# Exploring a minibinder's interface with a bacterial peptidase

The target is a bacterial Peptidase A2 domain-containing protein.

Target sequence: MTTLPLTLKDGHLFTEINHQLWLVDTGSPISFGSEPTITIEQKQFNILSDYMGLSAPKLSQFVGVSCVGLLGADVLGYFDQIMDCINGTLSLSTQELALTGQQLSLHYFMGIPTITAQVANQAQSMVFDTGAQLSYWQDDALRQFPTAGTVNDFFPSIGQFETDTYLVPISIGGVDFTLRCGMLPELLGMMIMMTGAVGIIGNEILLHKKVSYFPRRNILCI

Starting binder sequence: MYSFFFDFFAKLSDYYKKNPDEDTEKVIDEEFEDFLKFFREHNPGFNDEDEEKLRKFFELFKKRLR

Predicted complex (target, then binder):
């Protein structure tokens, strides 16, 4: 088991490997960065220098923090892992870690995980995306909840977009949250449909609860 | 939020809208096949079910462009 620092800073989830910052992004199928290889738990990974025109310098500009890359499903999918922002640790293991908390089934499209959550007391399939600072619910019913201002978010080829946000009650594994939710632009909303999801659970949940993410076993514990 | 799928399809959408004809649609079909080849090469977990879902989405995407 390897234990790395884990920090949620300004809505972005970072770990450190050899004193270099990496984004931790369960919503990306592929890793990229300025390091051609990384080693975690004695496993070496080859890392693309860029992906679809997005490099570590451009990523750093978008997130506002100097980082060397992004860890996606091609790396994260190799391990059982515990994401504990409360104690500031990411535990990674090639062995099976203990099941603690309520167990949820994970489903996948190209390594992108989905879970079932109770969104405003409705069972909804949601992408689990630690790379998202904001949650999203592609249902106009979110407008019935208290407003939480306008948030700018971004996607590499489009740049920034604005969304009005709302405070939506969401239960995951019997754990109750009030999450800040926006709506995705139409094209991106269509793309989450490939996963069978109607929204995204972003990294805000990590402010309050540790999450066990066991992609090799299709299990999330919270 | 970061999604590389959106980047690819947004670029195709912009390309089609500049000259919406049969020749442009053929180029878009070829770009999609190259995209699939890239994913197969870089995603060991990419399987036939994933490809079928992505192909179904691509047909829906093209329908929306028209």
């Amino acid at each position: 088991m390897t234990t790395l620092p884990l920090t949620l800073k300004d809505g972005h989830l970072f770990t450190e490997i050899n004193h270099q910052l990496w984004l931790v992004d369960t919503g990306s199928p592929i890793s990229f960065g300025s390091e051609p290889t990384i080693t975690i738990e004695q496993k070496q990974f080859n890392i693309l220098s860029d992906y679809m025109g997005l490099s570590a310098p451009k990523l750093s500009q978008f997130v506002g923090v100097s980082c060397v890359g992004l860890l996606g499903a091609d790396v994260l999918g190799y391990f059982d892992q515990i994401m504990d922002c409360i104690n500031g640790t990411l535990s990674l293991s090639t062995q099976e870690l203990a099941l603690t908390g309520q167990q949820l089934s994970l489903h996948y499209f190209m390594g992108i995980p989905t879970i079932t959550a109770q969104v405003a007391n409705q069972a909804q399939s949601m992408v689990f995306d630690t790379g998202a600072q904001l949650s999203y619910w592609q249902d106009d019913a979110l407008r019935q909840f208290p407003t939480a201002g306008t948030v700018n978010d971004f996607f590499p080829s489009i740049g920034q977009f604005e969304t009005d946000t709302y405070l939506v009650p969401i239960s995951i594994g019997g754990v109750d949250f009030t999450l800040r939710c926006g709506m995705l632009p139409e094209l991106l909303g269509m793309m989450i449909m490939m996963t069978g999801a109607v929204g995204i659970i972003g990294n805000e949940i990590l402010l309050h609860k540790k999450v066990s993410y066991f992609p090799r076993r299709n299990i999330l514990c919270i | 939020m970061y999604s590389f799928f959106f980047d690819f399809f947004a670029k195709l959408s912009d390309y089609y809208k500049k000259n919406p004809d049969e020749d442009t649609e053929k180029v878009i079909d070829e770009e999609f096949e190259d995209f699939l080849k890239f994913f197969r090469e870089h995603n060991p977990g990419f399987n036939d079910e994933d490809e079928e879902k992505l192909r179904k989405f691509f047909e829906l995407f093209k329908k929306r462009l028209r």

All structures and binding outcomes here are computed, not measured.

## Trial 1

What happens with F6V, K11F, F57W and L60Y together? In the starting binder, Phe6 rests against target Phe155, Leu188 and Met191, Lys11 against Ser157, and Phe57 against Met190, Met191 and Met194. Binder Leu60 has no consistent partner.

Predicted binding is reduced, and the variant cannot be placed reliably. Shrinking Phe6 may cost hydrophobic contact, but no replacement is isolated. The starting design remains the parent sequence, which changes only when a trial improves on it.

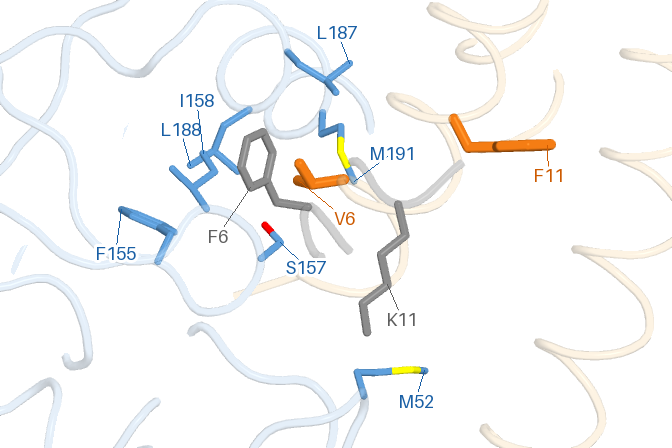
F6V and K11F near target Phe155, Ser157 and Met191, with old side chains gray, new ones orange and target residues blue. The close-ups each come from a single predicted structure, whose polar contacts are dashed; a bond that most other predictions lack is treated as absent in the text.

## Trial 2

Binder Met1 touches target Ala132, Phe155 and Ile200 and shares a backbone hydrogen bond with Gly131. What does M1N do?

The variant is a poorer predicted binder, with no dependable bound arrangement. Short, polar asparagine probably covers these nonpolar neighbors less well.

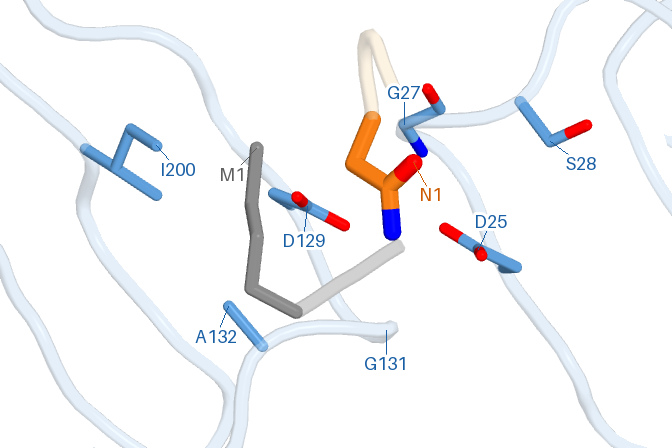
M1N overlaid on the earlier pose, near target Gly131, Ala132 and Ile200.

## Trial 3

How does M1R fare, putting a long, charged side chain in place of the same methionine?

It comes out behind in the prediction, again with uncertain placement. This position seems to need hydrophobic character more than length alone.

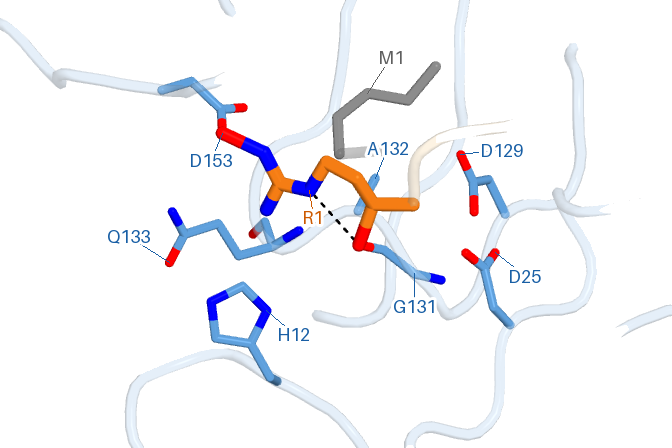
M1R near target Asp25, Asp129 and Ala132.

## Trial 4

Asn43, in a binder loop, only grazes target Pro29. What follows from N43L?

Predicted binding is much stronger, and N43L enters the parent sequence. Leu43 settles against target Pro29, Ile30 and Met110, while binder Pro44 reaches target Asp74. Leucine is close to asparagine in size but nonpolar, which likely suits this greasy patch.

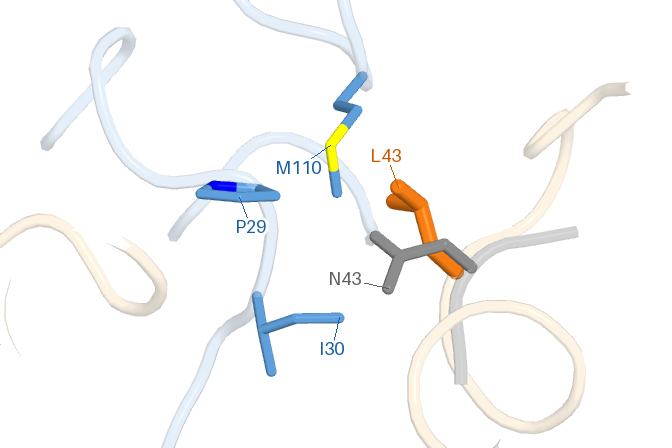
N43L beside target Pro29, Ile30 and Met110.

## Trial 5

What comes of Y2S, D7P, F46L and L54E? Binder Tyr2 brushes target Asp25, Asp7 hydrogen-bonds to Ser157, Phe46 meets Met110, and Leu54 lies against Phe109, Met110 and Met194.

The variant is expected to be a much weaker binder. It shifts on the target, losing contacts with Ile30, and binder Glu54 retains only Met110. A charge on this hydrophobic surface, or proline's constraint on the first helix, could contribute.

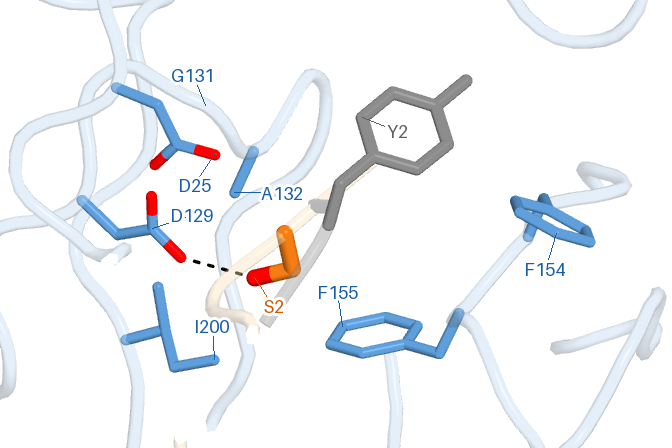
Y2S near target Asp25 and Phe155.

## Trial 6

How do A10F, K11I, H42L and R64H compare with the parent sequence? Binder Ala10 touches target Ile158, Lys11 hydrogen-bonds to the Met52 backbone, and His42 skims Ile30 and Leu48. Binder Arg64 contacts target Met190 and forms a salt bridge with Glu186.

Predicted binding is weaker. Binder Phe10 reaches further, to target Leu187, Leu188 and Met191, but the hydrogen bond and salt bridge disappear. Those losses, or crowding by the new ring, may outweigh the added contact.

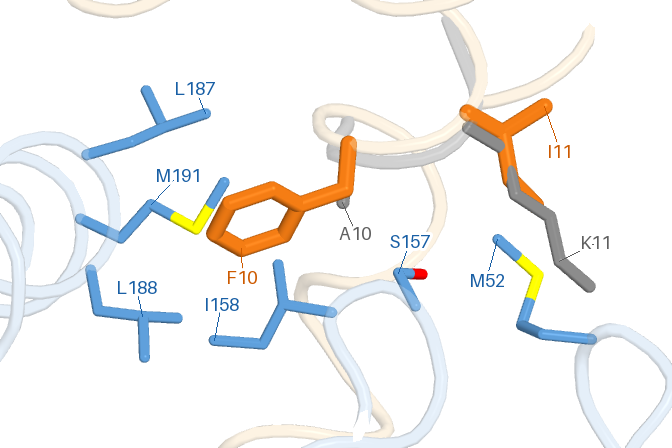
A10F and K11I near target Met52, Ile158 and Leu188.

## Trial 7

What is the effect of M1K, Y2V, F4I and L54Y? Binder Met1 now meets target Asp129, Gly131 and Ala132, Tyr2 grazes Asp25, Phe4 touches Tyr51, and Leu54 contacts Phe109, Met110 and Met194.

The variant comes out far behind in the prediction. Binder Lys1 forms a salt bridge with target Asp25, but the binder moves, and its Phe39 and Leu43 leave target Met110. The new ion pair apparently cannot offset the disturbed packing.

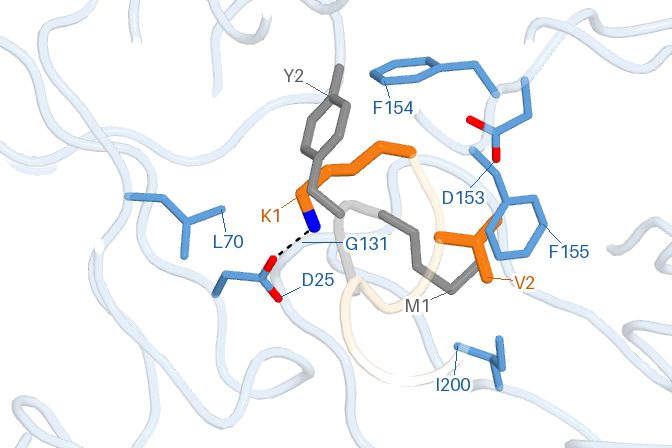
M1K and Y2V near target Asp25, Phe154 and Phe155.

## Trial 8

What about F5E, L43Y, K53W and F57M? Binder Phe5 touches target Pro29 and Ile112, Leu43 covers the Pro29 patch, Lys53 meets Phe109, and Phe57 rests on Met190, Met191 and Met194.

Predicted binding is greatly reduced, and no trustworthy complex emerges. Placing glutamate among nonpolar residues is a plausible cause, though any of the four could matter.

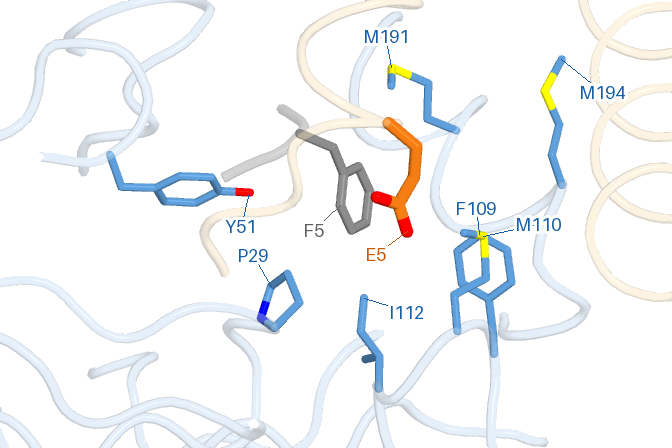
F5E near target Pro29, Met110 and Ile112.

## Trial 9

Phe38, in the binder's second helix, lies against target Ile30 and Leu48. What does F38I change?

It gives a poorer predicted binder. Ile38 keeps target Ile30 and trades Leu48 for Tyr51, while binder Asp50 loses its contact with target Phe109 and its hydrogen bond to Met110. The broader ring may help seat the binder.

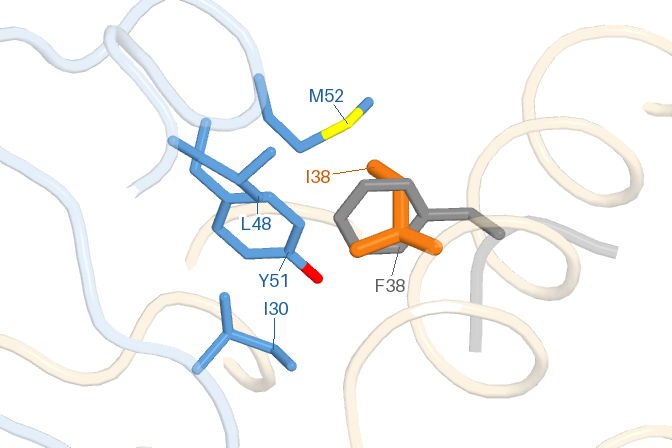
F38I among target Ile30, Leu48 and Tyr51.

## Trial 10

How do K11D, F39V, L43V and D50N fare? Binder Phe39 and Leu43 share target Pro29, Ile30 and Met110. Binder Lys11 and Asp50 hydrogen-bond to the target backbone at Met52 and Met110, respectively.

Predicted binding is much weaker. Both hydrogen bonds vanish, and Val39 keeps only target Met110, although Val43 retains its partners. Thinner coverage of the patch may be partly responsible.

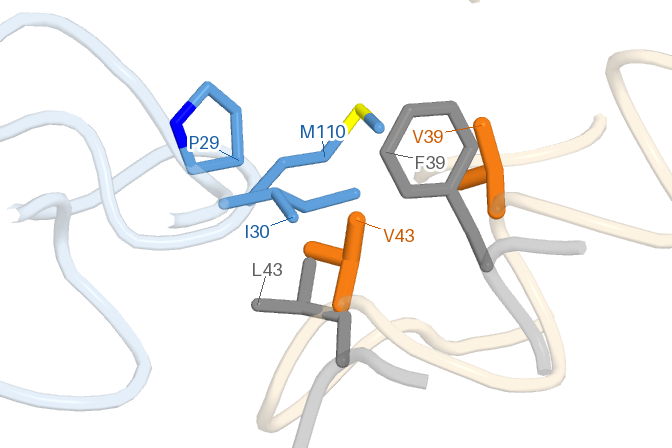
L43V and F39V beside target Pro29, Ile30 and Met110.

## Trial 11

What does K11D do alone, replacing the lysine that bonds to target Met52?

Predicted binding is essentially unchanged, and the parent sequence keeps lysine. Asp11 merely brushes target Ser157. The bond seems dispensable, which points to the other replacements in trial 10.

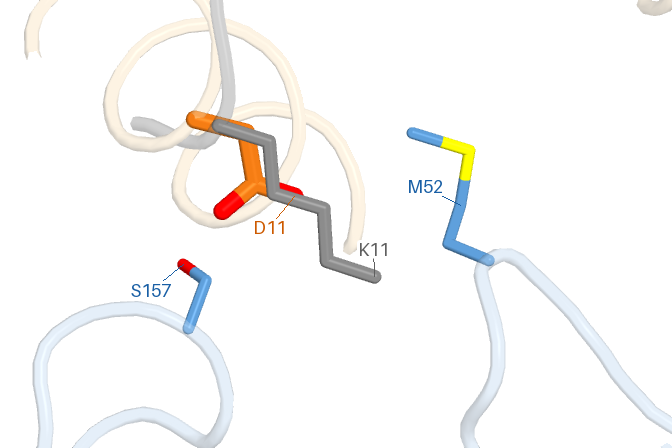
K11D near target Met52 and Ser157.

## Trial 12

What happens with Y2G, D7A, F39H and L43D? Binder Tyr2 skims target Asp25, Asp7 bonds to Ser157, and Phe39 and Leu43 cover the Pro29 patch.

The variant comes out about level in the prediction and is not kept. Binder Asp43 holds only target Ile30, but His39 hydrogen-bonds to Tyr51 and Ala7 meets Pro156. These gains may balance the loss of leucine, so position 43 can accept a charge in some combinations.

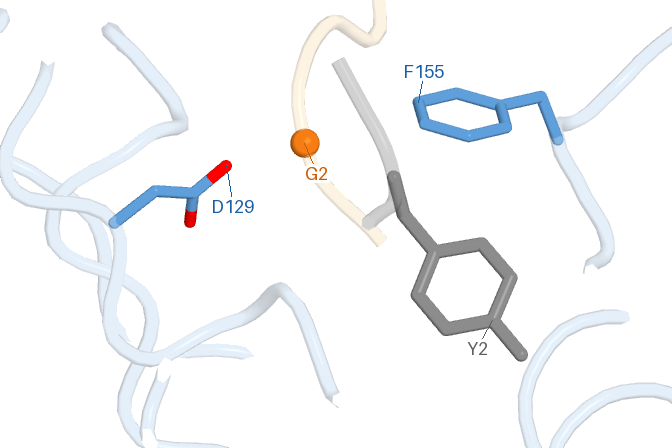
Y2G near target Asp129 and Phe155, with the old binder overlaid on the new pose.

## Trial 13

What if D7A and F39H come with Y2F and S3L instead? Binder Ser3 has no regular partner, and the other three start from the contacts just described.

Predicted binding is improved, and all four join the parent sequence. Binder His39 again bonds to target Tyr51 and Ala7 touches Pro156, while binder Phe2 and Leu3 make only glancing contacts. Gaining that bond while keeping Leu43 may help, but individual contributions are unresolved.

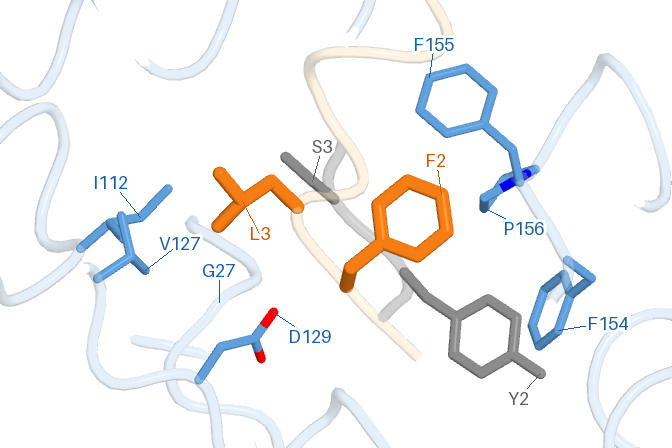
Y2F and S3L near target Gly27, Asp129 and Phe155, with the old binder overlaid on the new pose.

## Trial 14

What follows from M1F, A10V, K53R and R64Y? Binder Met1 now touches target Gly131, Ala10 meets Ile158, Lys53 meets Phe109, and Arg64 pairs with Glu186 beside Met190.

This is a better predicted binder and becomes the parent sequence. Binder Phe1 nestles against target His12, Val63 and Phe154, Val10 adds Ser157, and Arg53 keeps Phe109. Binder Tyr64 gives up the salt bridge but lies along target Glu186, Leu187 and Met190. Wider packing at both ends of the chain plausibly contributes.

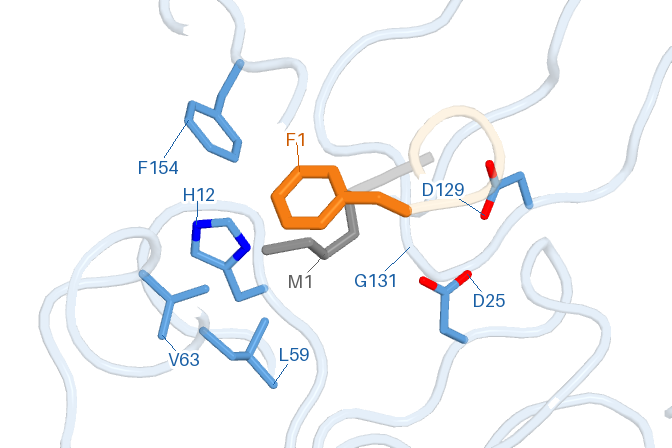
M1F near target His12, Val63 and Phe154.

## Trial 15

Binder Lys11 now only skims target Met52, Gly53 and Ser157. How does K11D behave in this setting?

Predicted binding is about the same, so lysine stays. Asp11 hydrogen-bonds to target Ser157, perhaps gaining little over bonding with water.

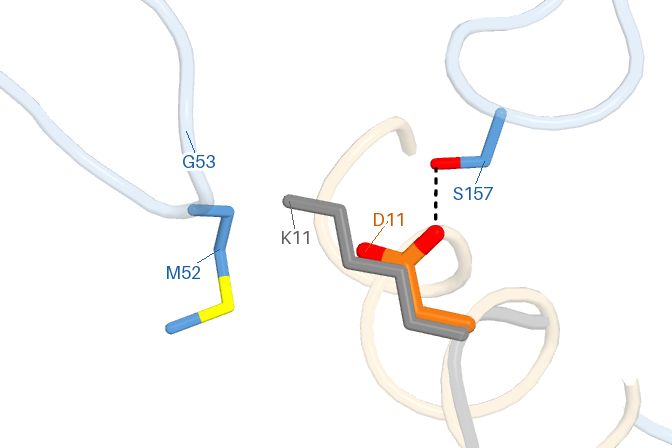
K11D near target Met52, Gly53 and Ser157.

## Trial 16

What do F1A, F35W, L43V and F61I do together? Binder Phe1 contacts target His12, Val63 and Phe154, Phe35 meets Met52 and Met110, Leu43 covers the Pro29 patch, and Phe61 touches Leu187 and Met190.

The variant is expected to be a weaker binder. Its Trp35 and Val43 keep their partners, but Ala1 and Ile61 make only faint contact, and binder Phe4 loses target Ser28, Phe32 and Tyr51. Removing two rings probably loosens the fit.

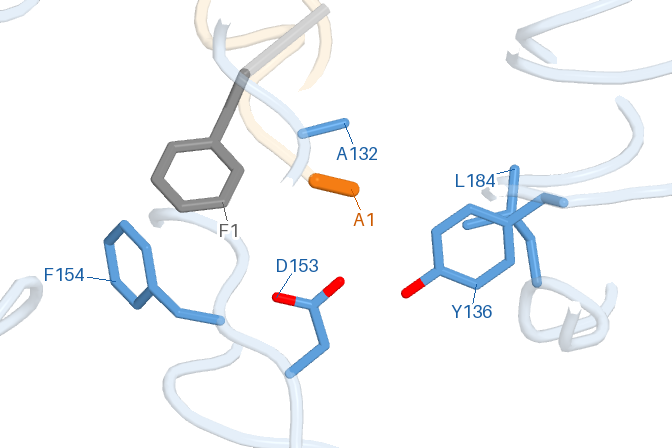
F1A near target Ala132 and Phe154, with the old binder overlaid on the new pose.

## Trial 17

Glu25, in the binder's second helix, makes no lasting contact with the target. What does E25L do?

Predicted binding is effectively unchanged, and the replacement is dropped. Leu25 also finds no partner, which likely explains the result.

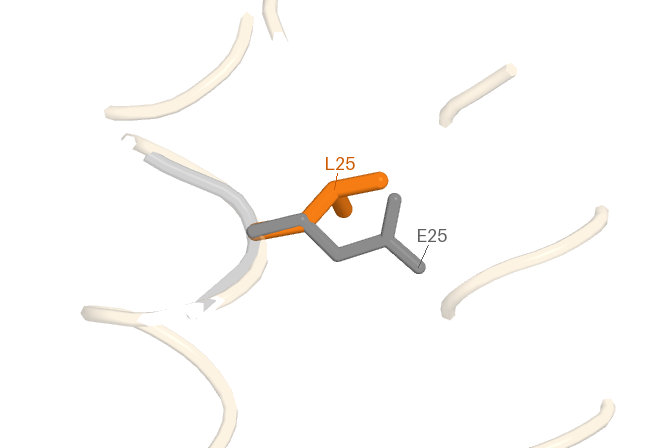
E25L, with no target residue close enough to draw.

## What this target wants from a binder

The best design comes from trial 14 and carries M1F, Y2F, S3L, D7A, A10V, F39H, N43L, K53R and R64Y. It is a far better predicted binder than the start, with a confidently modelled interface.

Final sequence: FFLFFFAFFVKLSDYYKKNPDEDTEKVIDEEFEDFLKFHREHLPGFNDEDEERLRKFFELFKKYLR

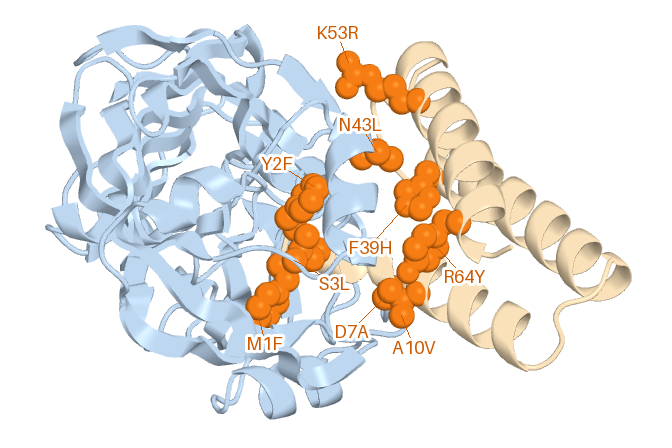
The final complex, with the target pale blue, the binder pale orange and side chains that differ from the start as orange spheres.

The predictions favor a broad hydrophobic face rich in aromatic rings. Near the binder's N-terminus, Phe1 meets target His12, Val63 and Phe154, while binder Phe4, Phe5 and Phe6 cover target Tyr51, Ile112, Phe155 and Met191.

In the middle of the binder, they favor leucine at 43 against target Pro29, Ile30 and Met110, the only gain traced to a single replacement. Binder position 38 prefers phenylalanine to isoleucine, and His39 offers a hydrogen bond to target Tyr51.

In the binder's third helix, Asp50 bonds to the target Met110 backbone, and bulky Leu54, Phe57, Phe61 and Tyr64 cover target Phe109, Leu187, Met190 and Met194.

The predictions disfavor polar or charged residues at binder position 1. Less certainly, since these came in combinations, they discourage glutamate at 5 or 54 and smaller aliphatic residues at 4, 6, 39 or 61. K11D and E25L, at or beyond the edge of the interface, make little difference.